A nanobody against a bacterial ferredoxin

How does a binder grip a surface where acidic side chains lie beside aromatic and greasy ones? Carboxylates need water or a polar partner, while their hydrophobic neighbours gain from being covered. That is the problem posed by this site on the ferredoxin subunit of bifunctional 3-phenylpropionate/cinnamic acid dioxygenase. All structures and binding effects here, however believable, are computed and not measured.

Target: MSFTDVCSVSDVPSDAGLRIDTGPEAVAVFKIDGDFYAIEDKCPHGDWSLSDGYLDGGLIECSLHMAKFCVKTGKVCAPPAIRDVKVFPIKVVGDRVLIDLEPEAGI

Starting nanobody: DVQLVESGGGLVQAGGSLRVSCAASGRTSGINAMGWFRQAPGKEREFVAAIAVRNGRPYYADSVKGRFTISRDSAKNTVYLQMNSLKPEDTAVYYCAAAAPGRDPFGGRSELEIYWGQGTQVTVSS

Structure prediction before any mutation:
Amino acid sequence: MSFTDVCSVSDVPSDAGLRIDTGPEAVAVFKIDGDFYAIEDKCPHGDWSLSDGYLDGGLIECSLHMAKFCVKTGKVCAPPAIRDVKVFPIKVVGDRVLIDLEPEAGI
Amino acid sequence: DVQLVESGGGLVQAGGSLRVSCAASGRTSGINAMGWFRQAPGKEREFVAAIAVRNGRPYYADSVKGRFTISRDSAKNTVYLQMNSLKPEDTAVYYCAAAAPGRDPFGGRSELEIYWGQGTQVTVSS
């Protein structure tokens, strides 16, 4: 587990996600009720970015596909989503957001 | 509600170009995405292209990548689809779509709804 400093807490919008594109796969960062969450940014239905979706009540909807995922757990909340999305380890140190961008990479 | 009006459809020869446009009016401030779907006779409506309103990022179906370009004029709440290198299989009714939170008169959480235009015919002759 190797945490990377990716942004400040203030960079993360309250009504959308922030796309982090510096690792081997893009990660969407969300702020929900003051807490931070990181999930796979690519919608399983296609090349849509979940950070561009509609965020309400801790659920992220893929625009025009209407697939819904729980931001906190990555789990599918409604059809037509075909699988859960990955969750990335995340923490806040001071005013910085740190993410393990390669949580399943070997040593 | 959101009202969508398409224009610019027509007849064009294969290899030609056409530009369609869609103007949104009404409750436009909540629109999350705008785009285009199409439906050929006897087929299901299929996604063509969309643009995320917040940051302008475009998305395309694989069948149109490299040939079609979507853009948006935020001042006019209008999206455009420039269609180049048209093929007979592009023949369809093209529908404008907008995704916006549904109206909830009691103030509860709203999910995205999709609002549709009436469609504009694009016909590509061989």

Residues are numbered sequentially along each chain, not by an antibody scheme. Mutations are always in the binder, and each step is built on and compared with the running best, initially the starting nanobody.

Step 1. Is binding better after p.Gly35Ser + p.Ser110Phe + p.Leu112Pro? Prediction: No, it is far worse. Leu112 in CDR3 lies against the target's Tyr54, Glu61 and Ser63, with a backbone hydrogen bond to Glu61, while the other two positions make little contact. The variant has no reliable pose. Proline restricts the backbone and lacks an amide hydrogen, which may disrupt this contact.

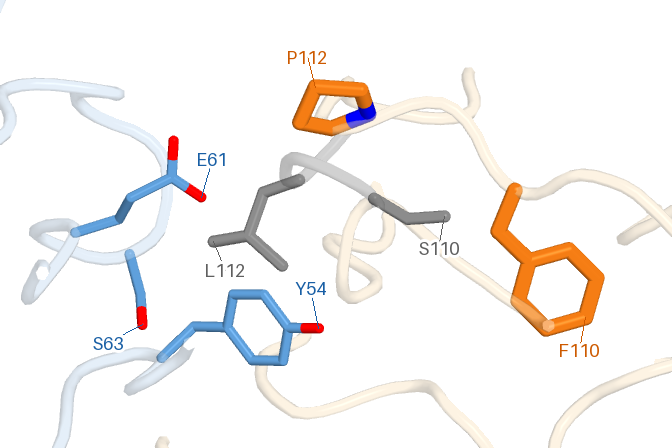
Mutations p.Leu112Pro and p.Ser110Phe, overlaid on the earlier pose near target Tyr54, Glu61 and Ser63, with old side chains gray, new ones orange and target residues blue. The close-ups each come from a single predicted structure, whose polar contacts are dashed; the text goes by what most predictions agree on, which may be fewer bonds.

Step 2. What is p.Ala99Pro + p.Arg109Ser + p.Glu111Pro likely to do to binding? Prediction: Likely diminish it greatly. These CDR3 mutations remove two salt bridges, from Arg109 to target Asp56 and from Glu111 to target Lys68, and the complex becomes uncertain. Two new prolines could also reshape the loop.

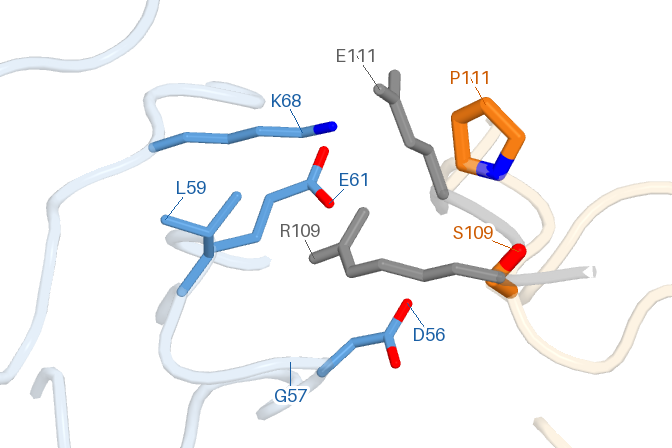
Mutations p.Arg109Ser and p.Glu111Pro near target Asp56, Leu59 and Lys68.

Step 3. Does p.Tyr59Val + p.Arg109Tyr + p.Glu111Tyr strengthen the binder's hold? Prediction: No, binding gets weaker. Tyr59 in CDR2 rests against the target's Asp47 and Trp48 and hydrogen-bonds to its Asp52 and Ser49 backbone. Valine has neither that reach nor a hydroxyl, and both CDR3 charges disappear too. No dependable pose remains to separate these effects.

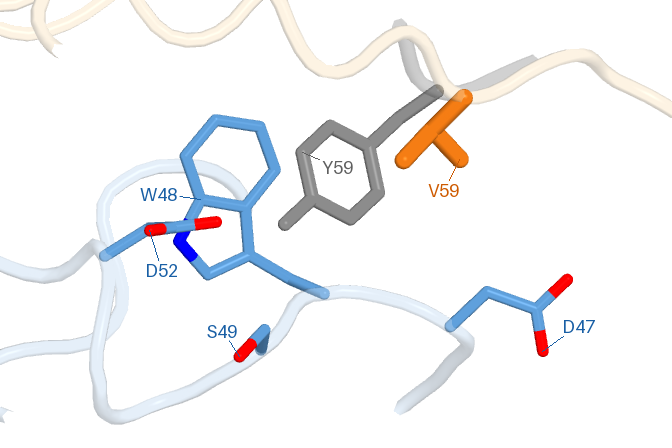
Mutation p.Tyr59Val near target Asp47, Trp48, Ser49 and Asp52.

Step 4. Is p.Ala52Thr + p.Tyr59Glu + p.Pro101Ile beneficial, detrimental or neutral? Prediction: Strongly detrimental. The binder's Ala52 touches target Asp52, and its Pro101 in CDR3 touches target Tyr54. Both grow bulkier, while glutamate replaces the Tyr59 ring with negative charge near two target aspartates. Crowding or repulsion could explain why the variant finds no convincing placement.

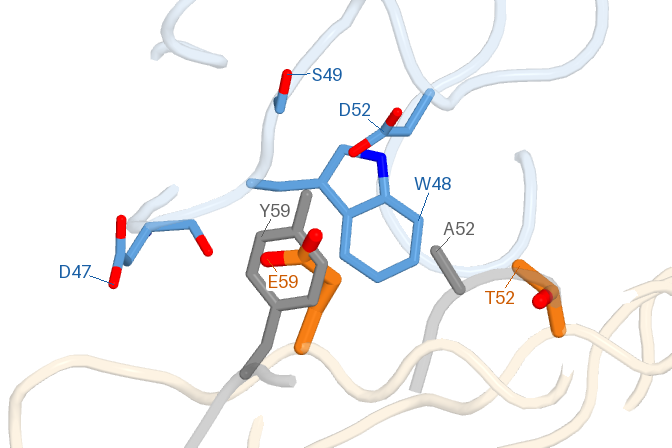
Mutations p.Tyr59Glu and p.Ala52Thr near target Asp47, Trp48 and Asp52.

Step 5. Is binding better after p.Ala33Ser + p.Ala52Tyr + p.Leu112Tyr? Prediction: No, much worse. Ala33 in CDR1 only grazes the target, but Ala52 and Leu112 already sit against it. Aromatic rings may not fit in their places, though the modelled complex is too uncertain to show a clash.

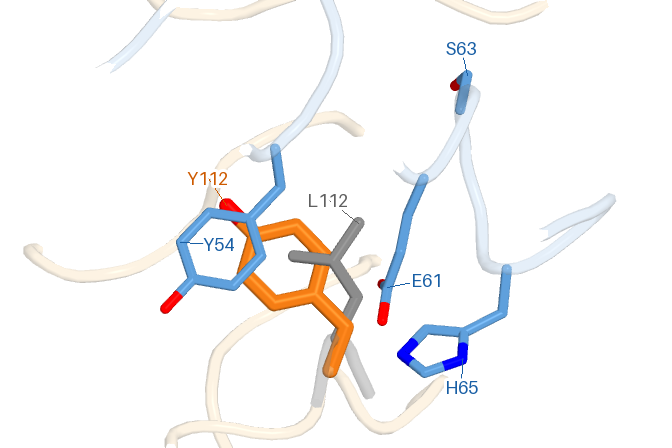
Mutation p.Leu112Tyr near target Tyr54, Glu61 and Ser63.

Step 6. What is p.Ala50Gly + p.Ser110His + p.Glu111Ala likely to do to binding? Prediction: Likely enhance it. Gly50 in CDR2 loosens the contact with target Trp48, Ala111 gives up the salt bridge to target Lys68, and His110, like the serine, only brushes the target. An unfavourable approach between framework Asp62 and target Asp47 also disappears. Less negative charge may suit this acidic site, but the contacts do not clearly explain the gain. All three mutations enter the running best.

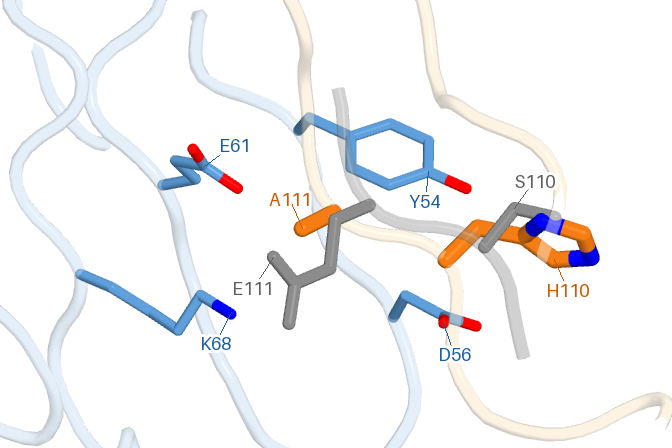
Mutations p.Glu111Ala and p.Ser110His near target Tyr54, Asp56, Glu61 and Lys68.

Step 7. Does p.Arg54Met + p.Arg57Lys strengthen the binder's hold? Prediction: No, binding gets far weaker. In the running best, both CDR2 arginines form salt bridges with target Asp52, although Arg57 also lies near the like charge of target Arg19. Methionine is uncharged and lysine offers different hydrogen-bonding geometry, so the loss of a credible pose may reflect poorer pairing with Asp52.

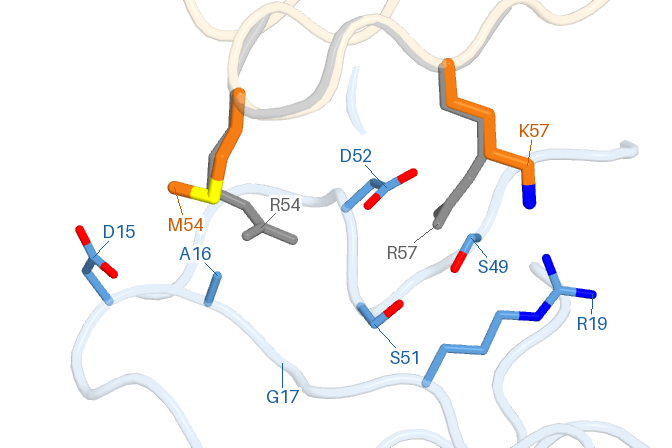
Mutations p.Arg57Lys and p.Arg54Met, overlaid on the earlier pose near target Ala16, Arg19 and Asp52.

Step 8. Which label fits p.Asn32Val + p.Ile114Arg: beneficial, detrimental or neutral? Prediction: Roughly neutral. Valine drops the CDR1 hydrogen bond from Asn32 to target Ser63. In CDR3, Ile114 covers target Leu64 and Met66, whereas arginine keeps the Met66 contact and hydrogen-bonds to the Leu64 backbone. Binder Asp62 again nears target Asp47. Gains and losses may cancel, and neither mutation is kept.

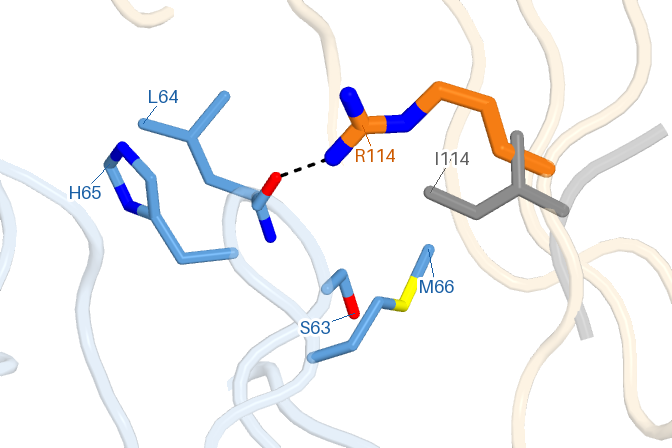
Mutation p.Ile114Arg near target Leu64 and Met66.

Step 9. Is binding better after p.Asn32Ile + p.Arg109Ser + p.Leu112Val? Prediction: No, it is far worse. Arg109 now lies along target Asp56 and Leu59, while Leu112 spans target Tyr54, Glu61, Ser63 and Met66. Shortening both may strip too much contact from CDR3. With no trustworthy pose, the part played by Ile32 is unknown.

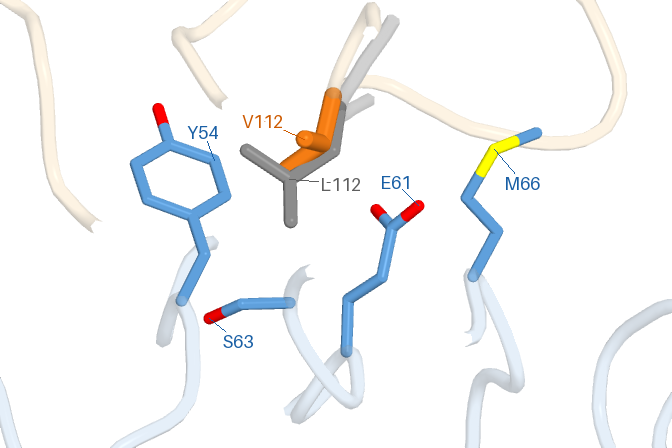
Mutation p.Leu112Val near target Tyr54, Glu61, Ser63 and Met66.

Step 10. What is p.Ala33Gly + p.Tyr59Trp + p.Ile114Val likely to do to binding? Prediction: Likely diminish it sharply. Ala33 now touches target Trp48 and Leu64, and both it and Ile114 lose hydrophobic surface. Tryptophan keeps position 59 aromatic but is larger and lacks the hydroxyl. The binder no longer docks convincingly, and any of the three could be responsible.

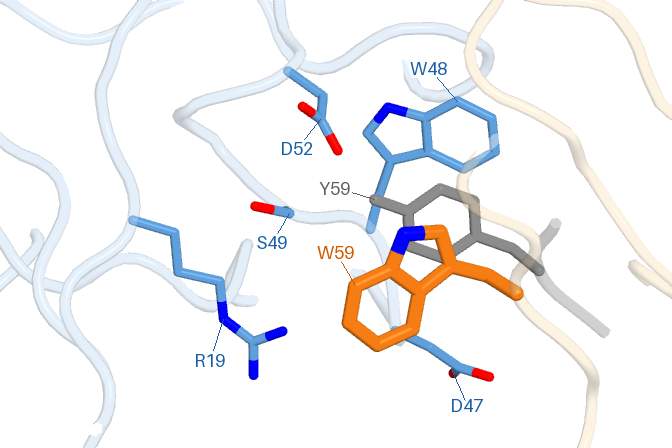
Mutation p.Tyr59Trp near target Asp47, Trp48, Ser49 and Asp52.

Step 11. Does p.Gly30Ser + p.Val53Trp + p.Gly102Tyr strengthen the binder's hold? Prediction: Yes, it strengthens binding. None of these positions, one in each CDR, steadily contacts the target before or after. Elsewhere, framework Phe47 gains contact with target Leu64 and His110 with target Tyr54, while Ala33 leaves Leu64. Replacing glycines may steady the loops, but that is conjecture. All three mutations are carried forward.

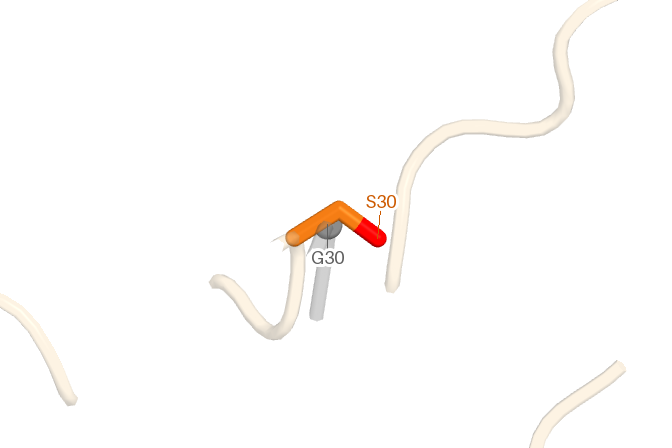
Mutation p.Gly30Ser, with no target residue close enough to be drawn.

Step 12. Is p.Ala33Trp + p.His110Lys beneficial, detrimental or neutral? Prediction: Detrimental. Trp33 keeps alanine's contact with target Trp48, adds Leu64 and hydrogen-bonds to the Ser63 backbone. Lys110, however, loses histidine's hydrogen bond to target Tyr54 and its contact with Asp56. Binder Asn32 also loses a hydrogen bond to the target's Gly53 backbone. The extra bulk may come at its neighbours' expense.

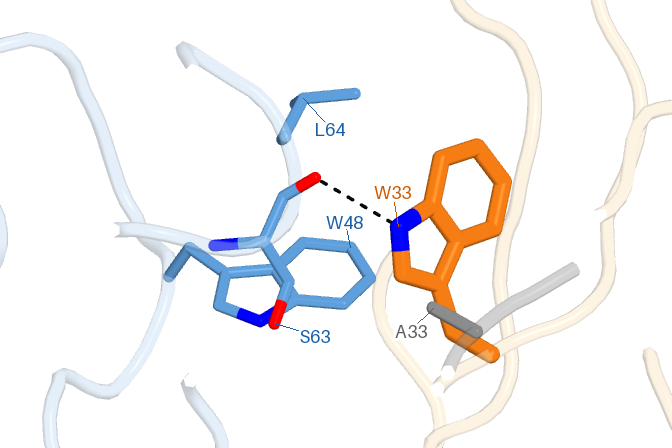
Mutation p.Ala33Trp near target Trp48, Ser63 and Leu64.

Step 13. Is binding better after p.Asn32Gly + p.Asn55Asp? Prediction: No, much worse. Asn32 hydrogen-bonds to target Gly53 and Ser63, and Asn55 in CDR2 to target Asp52. The variant has no settled pose. Since valine at position 32 is tolerated in step 8, suspicion leans toward Asp55, which puts a carboxylate where a donor faces Asp52, though glycine's flexibility could also matter.

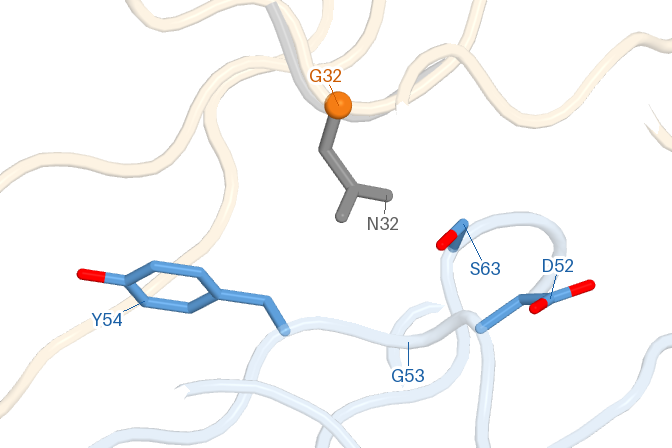
Mutation p.Asn32Gly, overlaid on the earlier pose near target Gly53, Tyr54 and Ser63.

Step 14. What is p.Ala33Ile + p.Ile51Ser likely to do to binding? Prediction: Likely diminish it greatly. Ile33 retains target Trp48 and adds Ser63, while Ser51 in CDR2 loses only a faint contact with Trp48. These changes do not explain so large a drop. Position 51 commonly faces into the nanobody fold, so serine may weaken the loop's support.

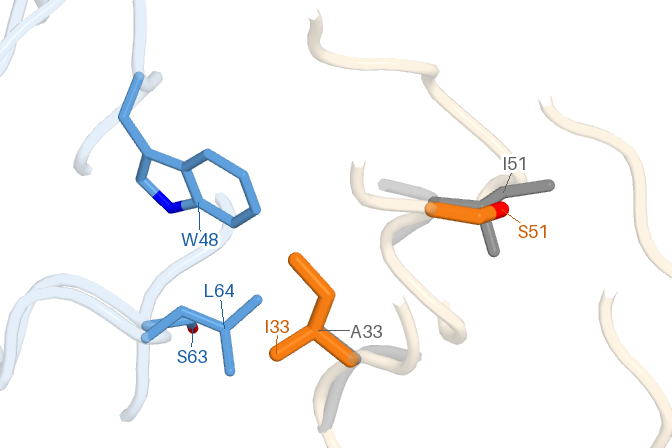
Mutations p.Ala33Ile and p.Ile51Ser near target Trp48, Ser63 and Leu64.

Step 15. Does p.Asn32Ile + p.Glu113Phe strengthen the binder's hold? Prediction: Yes, it strengthens binding. Ile32 trades its hydrogen bonds for contact with target Tyr54. Phe113 in CDR3 replaces a glutamate that has no steady partner and nestles against target Trp48, Ser63 and Leu64. The loop's contacts shift: Arg109 gains a salt bridge to target Asp56, His110 and Leu112 leave Tyr54, and Leu112 loses its backbone bond to Glu61. Better hydrophobic coverage plausibly explains the gain, and both mutations join the running best.

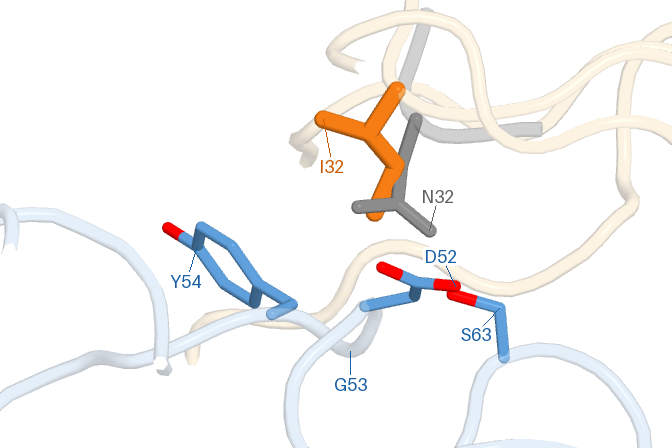
Mutation p.Asn32Ile near target Gly53, Tyr54 and Ser63.

Step 16. Which label fits p.Ala52Leu + p.Arg54Tyr + p.Arg57Gln: beneficial, detrimental or neutral? Prediction: Strongly detrimental. Binder Arg54 now pairs with target Asp15, and Arg57 with target Asp52. Removing both charges while enlarging Ala52 leaves the pose unresolved, consistent with this acidic patch preferring cations and having little spare room.

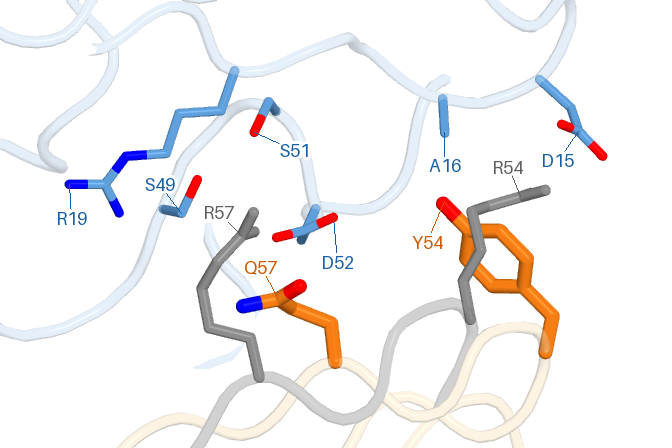
Mutations p.Arg54Tyr and p.Arg57Gln near target Asp15, Arg19 and Asp52.

Step 17. Is binding better after p.Ala33Ser + p.Tyr59Phe + p.Phe113Tyr? Prediction: No, it is worse. Phe59 stays against target Asp47 and Trp48 but loses the hydrogen bonds to Ser49 and Asp52. Meanwhile, target Trp48 loses contact with binder positions 113 and 47, and Ser33 only skims it. Hydroxyls seem to be removed where they help and added where they do not.

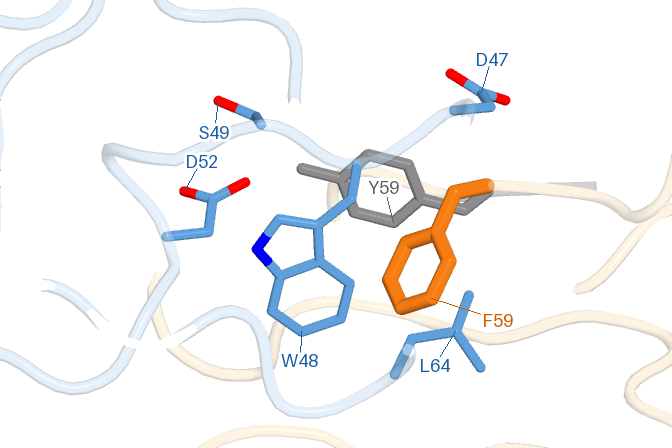
Mutation p.Tyr59Phe near target Asp47, Trp48, Ser49 and Asp52.

Step 18. What is p.Asn55Gln + p.Phe113Tyr likely to do to binding? Prediction: Likely diminish it greatly. The longer Gln55 loses the hydrogen bond to target Asp52. Tyr113 keeps only target Leu64, again missing Trp48, and binder Asp62 moves near target Asp47. Both positions may depend on an exact fit.

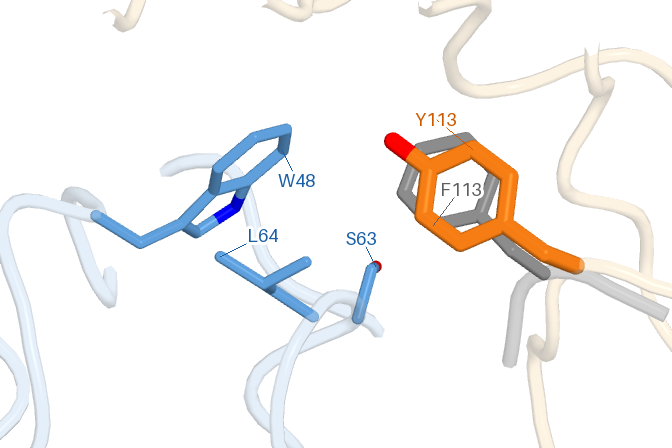
Mutation p.Phe113Tyr near target Trp48, Ser63 and Leu64.

The overall best is the design from step 15, which also carries the mutations of steps 6 and 11. It is predicted to bind far better than the start, with a confidently modelled interface.

Final nanobody: DVQLVESGGGLVQAGGSLRVSCAASGRTSSIIAMGWFRQAPGKEREFVAGIAWRNGRPYYADSVKGRFTISRDSAKNTVYLQMNSLKPEDTAVYYCAAAAPYRDPFGGRHALFIYWGQGTQVTVSS

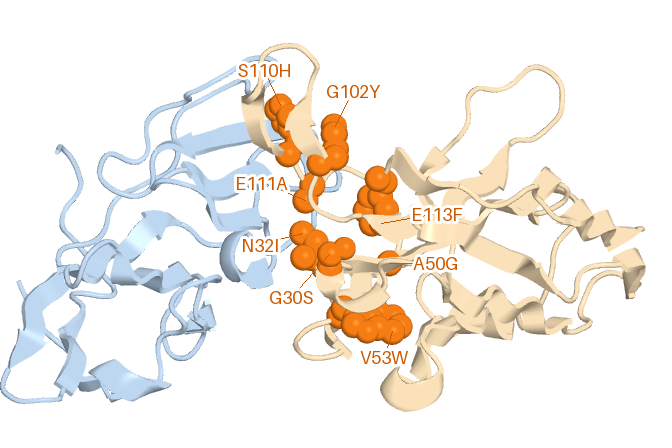
The final complex, with the target pale blue, the binder pale orange and side chains that differ from the start as orange spheres.

What does this target want from a binder? Because the mutations come in groups, individual preferences remain inferences. At the target's Asp15, Asp47 and Asp52, the predictions favour cations and well-placed donors: binder Arg54, Asn55, Arg57, Tyr59 and framework Lys65, with a small Ala52 alongside. Over the target's Trp48 and Leu64, they favour a hydrophobic cover of Phe113, framework Phe37 and Phe47, and a compact Ala33. Binder Ile32 and Pro101 supply nonpolar contact with target Tyr54. Along CDR3, Arg109 pairs with target Asp56, His110 and the Ala111 backbone hydrogen-bond to Glu61, and Leu112 reaches Met66.

The predictions discourage acidic residues facing the target's aspartates, extra bulk at binder positions 33 and 52, new prolines in CDR3, and replacing Arg109 or Leu112. Even close substitutes, such as Gln55, Phe59 and Tyr113, appear only in designs predicted to bind less well.